The target was the DNA binding HTH domain-containing protein from Syntrophus.

Target sequence: MKLKHSVVNSVAQEARTAPAAVAEEVLEKMLEDIATILSTTETGKSRLYDEVLSIVERSLFRIALRRSNHVKSAAAAYLGINRNTFQNKMVKLGIDNHQG

Starting binder: SEGLQAAIQILINQLEMMIELSIEMIILIKKKLRQLKRAGDKSKATKKFVRFLKRKLKYYKWLKKASKITLKKQQKLYAIVKAENEAEKAAENN

Predicted structure:
């Protein structure tokens, strides 16, 4: 009885605590680490804001391409952005769409 | 239920992003470690920073792995819940 109730609580807790709150906390810690890593060794003008945005955008674009079987127009539609904007950002971000 | 299906989809989206960002972090950390090794700075501050980087590398490797395992579980659950919802709709519309 106590063991089975404990298993149910563990499953319910995972379902309730894993979504947005956990993802947000992980993302914030990740951004803090990026800031630490990029700031510690750079003494010139910071590109931190652009570097962080590039990391996030590159990740989003790779997900969209994968889900759209590497068809650019479908990937752009998936993200809700114009196809030409998507293509221009792919080039800027250095994303290769060769399915590899 | 359809509400459950939608909640699983949201979690799947978050897990995919966590995997991709973990990969980016691993690359960034490895690049920084190589730069510090080549510079050869043996100061106490640099050694502390190297220990920090190695700890974070271990963390993001773990996060990537844990997220991939969880993603596979959620994708299986999504398929089951989706099939159940579709069968329920078909029965209602007969």
């Amino acid at each position: 009885m106590k063991l089975k109730h404990s298993v149910v609580n563990s499953v319910a807790q995972e379902a309730r605590t894993a979504p947005a709150a956990v993802a947000e906390e992980v993302l914030e810690k990740m951004l803090e680490d990026i800031a630490t890593i990029l700031s510690t060794t750079e003494t010139g003008k910071s590109r931190l804001y652009d570097e962080v945005l590039s990391i996030v955008e590159r990740s989003l674009f790779r997900i969209a391409l994968r889900r759209s079987n590497h068809v650019k127009s479908a990937a752009a539609a998936y993200l809700g952005i114009n196809r030409n904007t998507f293509q221009n950002k792919m080039v800027k971000l250095g994303i290769d769409n060769h399915q590899g | 239920s359809e509400g459950l299906q939608a909640a699983i989809q949201i979690l799947i989206n978050q897990l995919e992003m966590m995997i991709e960002l973990s990969i980016e972090m691993i690359i960034l950390i490895k690049k920084k470690l190589r730069q510090l090794k080549r510079a050869g700075d043996k100061s106490k501050a640099t050694k502390k920073f190297v220990r920090f980087l190695k700890r974070k590398l271990k963390y993001y490797k773990w996060l990537k792995k844990a997220s991939k395992i969880t993603l596979k579980k959620q994708q299986k659950l999504y398929a089951i819940v989706k099939a159940e919802n579709e069968a329920e709709k078909a029965a209602e519309n007969n």

Every structure and binding outcome described here came from computation rather than experiment.

Glu24Ser moved predicted binding downward relative to the starting design, which remained the template, the best design so far and the parent of the next mutant. Glu24, on the binder's first helix, had rested against target Ile55 and Arg58 and formed salt bridges with Arg58 and Arg62. Serine only grazed this patch, probably lacking both the reach and the charge to engage the arginines.

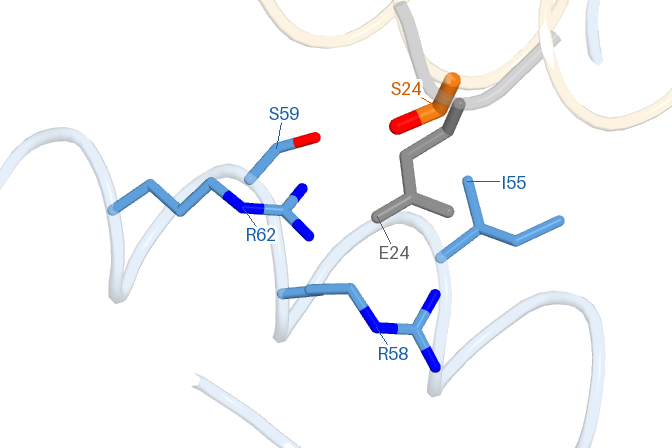
Glu24Ser, with the old side chain in gray, the new one in orange, and target Ile55, Arg58, Ser59 and Arg62 in blue. Throughout, dashed lines are the polar contacts of just the one model drawn; the text goes by what most predictions agree on, which may be fewer bonds.

Gln9Lys, Ser22Ala, Arg51Lys and Phe52Trp were tried together, and modelled binding held steady. Lys9 and Lys51 made no lasting contact, and Ala22, like the serine, only brushed target Met30. On the second helix, Trp52 reached target Asp33 and Ile37 as well as Thr36, but the set brought no net benefit and was dropped.

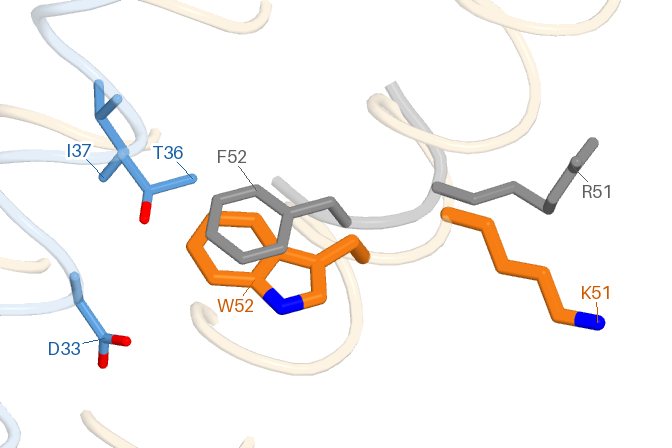
Phe52Trp and Arg51Lys with target Asp33, Thr36 and Ile37.

For Phe52Trp alone, the prediction was better binding, and this mutant became the template. Phenylalanine had leaned on target Thr36, whereas the larger indole spanned Asp33, Thr36 and Ile37. Binder Lys32 also exchanged its packing against target Thr41 for a hydrogen bond to Thr40. Either change may have helped, and the accompanying mutations in the previous mutant had apparently offset the gain.

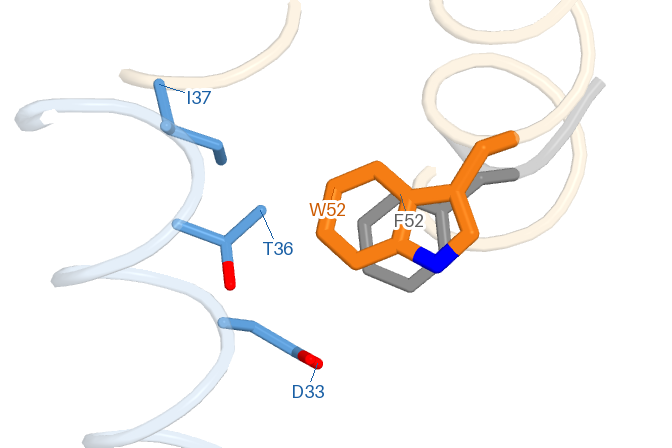
Phe52Trp with target Asp33, Thr36 and Ile37.

Judged against the template, the Met25Lys mutant had a far looser predicted hold. Met25, on the first helix, had lain against target Met30, Asp33 and Ile34. The mutant could not be placed reliably on the target, so there were no new contacts to inspect, but burying a charge in this largely hydrophobic patch was the likely cost.

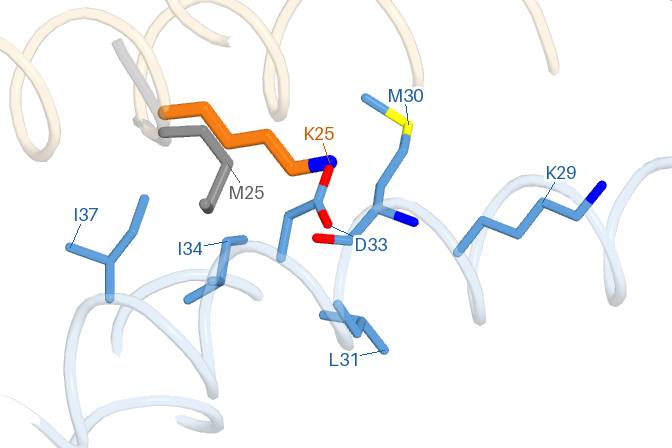
Met25Lys among target Lys29, Met30, Leu31, Asp33, Ile34 and Ile37.

After Ser22Ile, Glu24Asp, Leu28Thr and Trp52Gln, modelled binding moved sharply downward, again without a trustworthy complex. In the template, Leu28 had covered target Ile34 and Ile37, Glu24 had paired with Arg58 and Arg62, and Trp52 had lain over Thr36. A shorter acid, less hydrophobic surface or added bulk at binder position 22 could each have contributed.

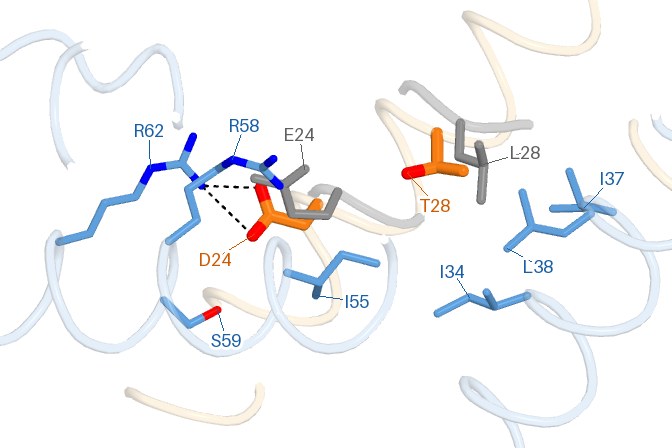
Glu24Asp and Leu28Thr with target Ile34, Ile37, Leu38, Ile55, Arg58 and Arg62.

Leu4His, Glu16His, Leu21Tyr and Leu63Phe were tried next, and predicted binding dropped steeply. Tyr21 added contacts with target Leu27 and Val56, and Phe63 settled against target Val8, Val26 and Met30. However, His4 left target Ala12, and His16 stayed on Ile63 without the glutamate's salt bridges to Arg66 and Arg67. Lost charge pairing or crowding by the larger rings may have outweighed the added surface.

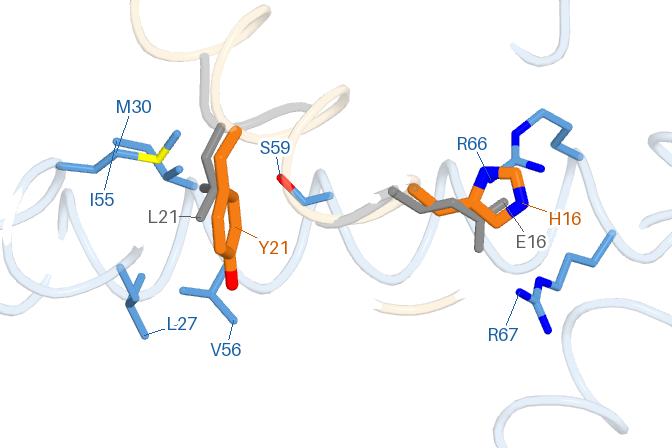
Leu21Tyr and Glu16His with target Leu27, Met30, Val56, Ser59, Arg66 and Arg67.

The model's call on Leu4Glu was better binding, and the mutation joined Trp52 in the template. Leu4, near the binder's amino terminus, had touched target Ala12, while the glutamate had no steady partner, so local contacts did not explain the gain. Elsewhere, binder Gln14 and Met17 picked up target Leu27, and binder Leu28 reached Leu38, suggesting that the first helix sat more favorably.

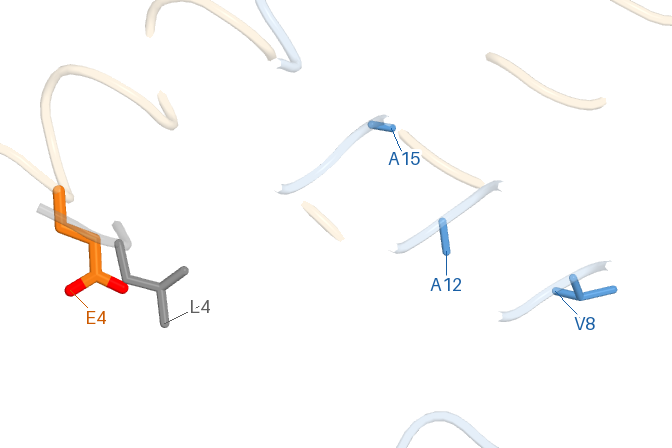
Leu4Glu with target Val8, Ala12 and Ala15.

Against this new template, Leu63Ser gave a looser predicted grip. Leu63, on the second helix, had by now settled onto target Val26 and Met30, and serine held neither. Binder Gln14 and Met17 also lost target Leu27, and binder Met18 lost Ala23. A small polar residue here may have disturbed the seating of the neighboring helix.

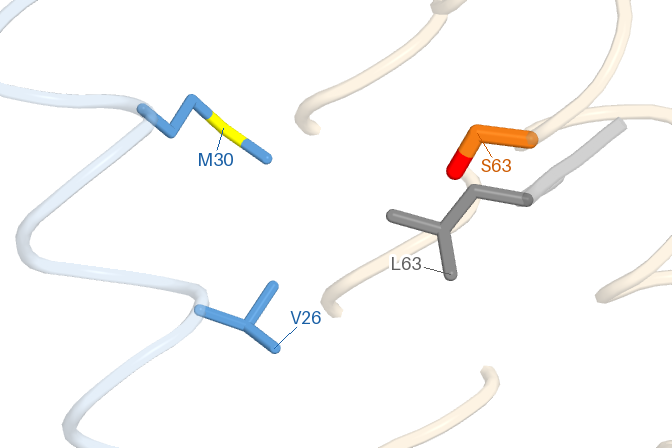
Leu63Ser with target Val26 and Met30.

With Gln9Val, Glu16Tyr, Leu21His and Glu24Gln, computed binding fell far below the template's, and the binder shifted on the target. Val9 made no steady contact, while Tyr16 and Gln24 gave up the salt bridges their predecessors had made to target Arg67, Arg58 and Arg62. His21 hydrogen-bonded to target Ser59 but put a polar ring against Met30. Removing both acids was a plausible cause, though it could not be separated from the other changes.

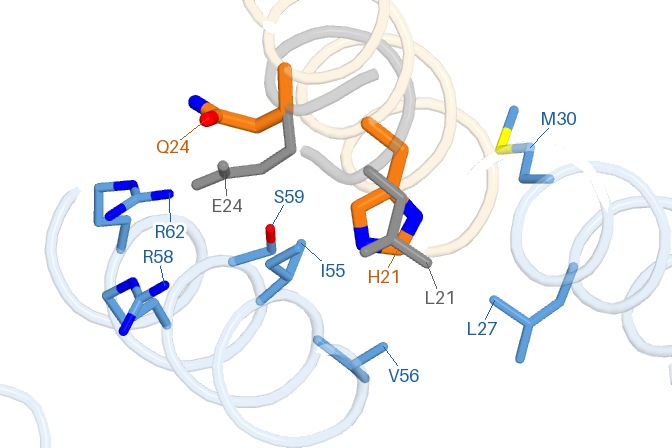
Leu21His and Glu24Gln with target Leu27, Met30, Ile55, Arg58, Ser59 and Arg62.

When Gln14Tyr, Glu16Tyr, Trp52Lys and Tyr60Ile were tried, binding held about level in the model, and the template was kept. Lys52 and Ile60 lost the aromatic contacts around target Asp33, including Tyr60's hydrogen bond. Tyr16 lay against target Ile63 and Arg67 without a salt bridge, while Tyr14 covered target Ala20, Ala23, Glu24 and Leu27. New packing along the first helix may have balanced the losses.

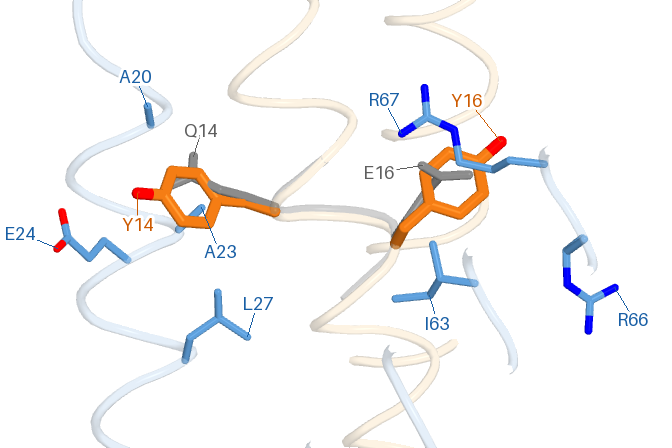
Gln14Tyr and Glu16Tyr with target Ala20, Ala23, Glu24, Leu27, Ile63 and Arg67.

For Leu63Val, the prediction was no real difference, and leucine stayed. Valine lost target Val26 and Met30 just as serine had, but the first helix kept its contacts with target Leu27. Hydrophobic character at binder position 63 therefore seemed to matter more than direct contact with the target.

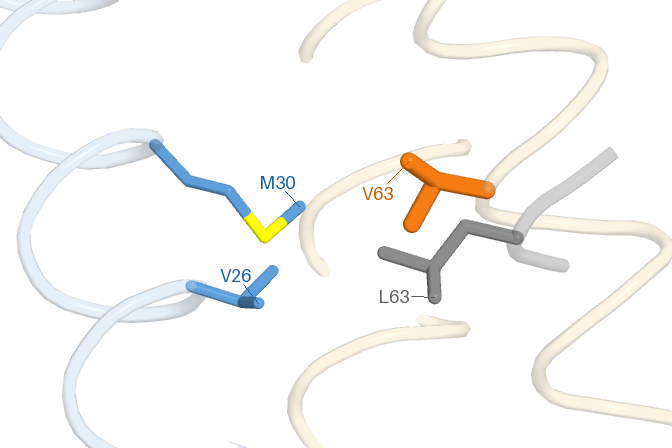
Leu63Val with target Val26 and Met30.

Compared with the template, the Gln9Glu mutant's predicted hold was neither firmer nor looser, and it was not kept. Gln9, on the first helix, had only skimmed target Arg67. Despite its complementary charge, the glutamate formed no lasting pair with that arginine.

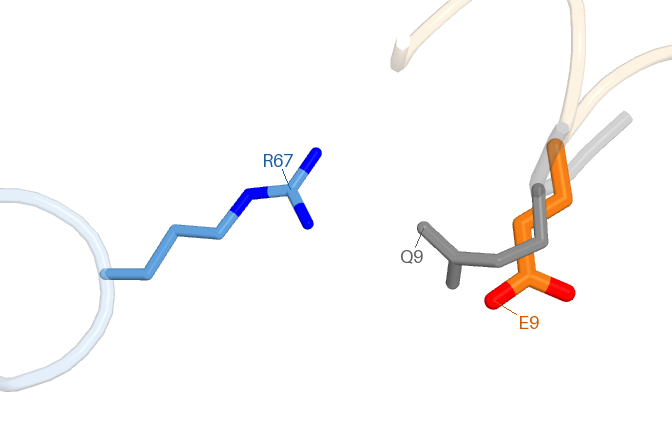
Gln9Glu with target Arg67.

Modelled binding after Trp52Ser moved neither up nor down, so tryptophan remained. Serine gave up target Asp33, Thr36 and Ile37, but binder Ile29 came into contact with Ile37, and binder Lys32 hydrogen-bonded to the backbone of target Thr40. These adjustments may have compensated; whatever its earlier advantage over phenylalanine, the indole appeared dispensable in this template.

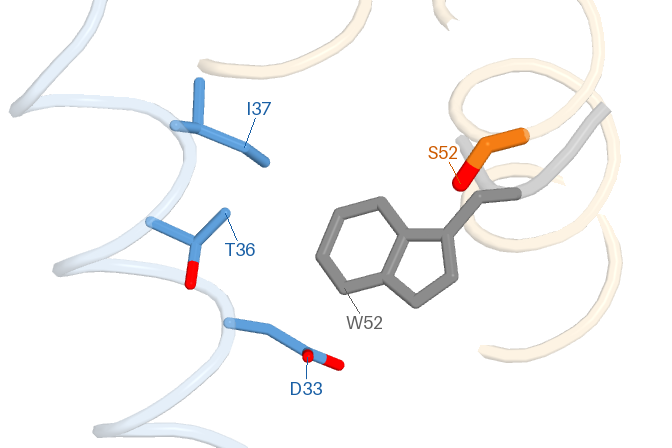
Trp52Ser with target Asp33, Thr36 and Ile37.

Glu16Gln was tried, and predicted binding dropped sharply. The amide still lay against target Ile63, but the salt bridge to Arg67 became a hydrogen bond, and binder Gln14, Met17 and Met18 all lost target Leu27. Since the side chains are nearly the same size, the charge probably helped seat the helix. Tyrosine had been tolerated here in one combination, however, so ring packing or other mutations might sometimes substitute.

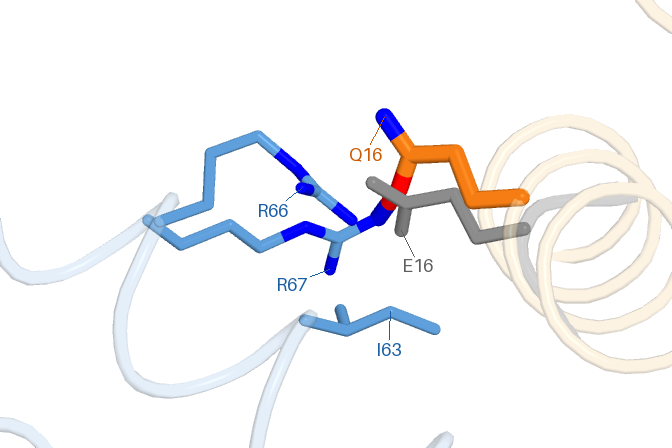
Glu16Gln with target Ile63, Arg66 and Arg67.

The computed verdict on Gln9Leu was no difference, leaving the template unchanged. Leucine lost the glutamine's glancing contact with target Arg67 and found no other partner, as expected for a position at the margin of the interface.

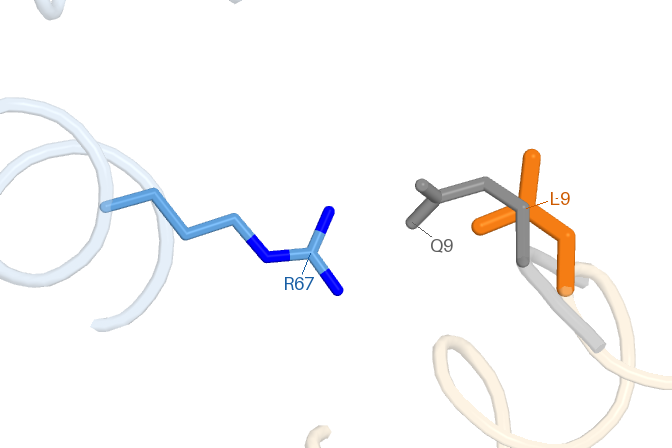
Gln9Leu with target Arg67.

Judged against the template, the mutant carrying Leu11Tyr, Glu16Asp, Met18Ile and Met25Leu had a firmer predicted hold, and all four first-helix mutations were kept. Where Leu11 had only grazed target Ala23, Tyr11 lay against Ala18, Pro19 and Ala23 and hydrogen-bonded to the backbone of target Val11. Asp16 kept the negative charge and paired with target Arg66 as well as Arg67. Ile18 and Leu25 preserved the methionines' contacts, and each added target Met30. Any of these could have helped, but none was tested alone.

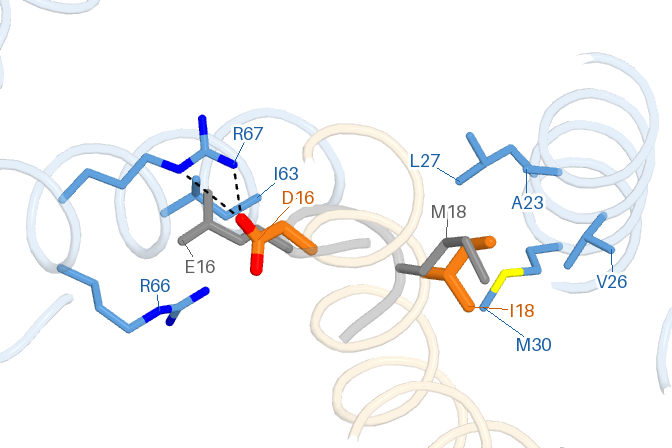
Met18Ile and Glu16Asp with target Ala23, Val26, Leu27, Met30, Ile63, Arg66 and Arg67.

That mutant was the best overall and was predicted to bind far better than the starting design. It carried Leu4Glu, Leu11Tyr, Glu16Asp, Met18Ile, Met25Leu and Phe52Trp. Its interface was modelled with confidence, and in it binder Glu4 formed a salt bridge with target Arg16.

Final binder: SEGEQAAIQIYINQLDMIIELSIELIILIKKKLRQLKRAGDKSKATKKFVRWLKRKLKYYKWLKKASKITLKKQQKLYAIVKAENEAEKAAENN

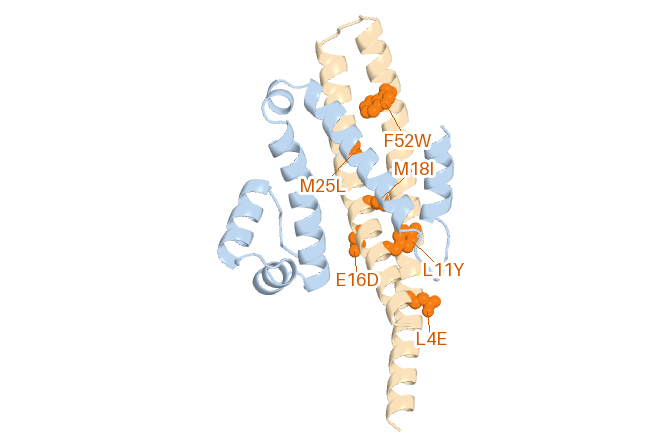
The whole final complex, with the target in pale blue, the binder in pale orange and the side chains that differ from the start as orange spheres.

Taken together, the predictions favored a binder whose first helix laid hydrophobic side chains, at positions 17, 18, 21, 25 and 28, along target Leu27, Met30, Ile34 and Ile37. Contact with target Leu27 often tracked the outcome, even for distant mutations. Alongside that strip, the best design placed acids at binder positions 16, 20 and 24 against target Arg58, Arg62, Arg66 and Arg67, and a tyrosine at position 11 against the target loop containing Ala18 and Pro19.

The second helix appeared more forgiving. Tryptophan outranked phenylalanine at binder position 52, although serine later did about as well, and leucine or valine served at 63. Position 9, on the first helix, showed little preference. The changes the predictions argued against were lysine at binder position 25, serine at 24 or 63, and removal of the charge at 16 with nothing to compensate. Replacing binder Leu21 with a polar ring also looked risky, though that was seen only in combination with other mutations.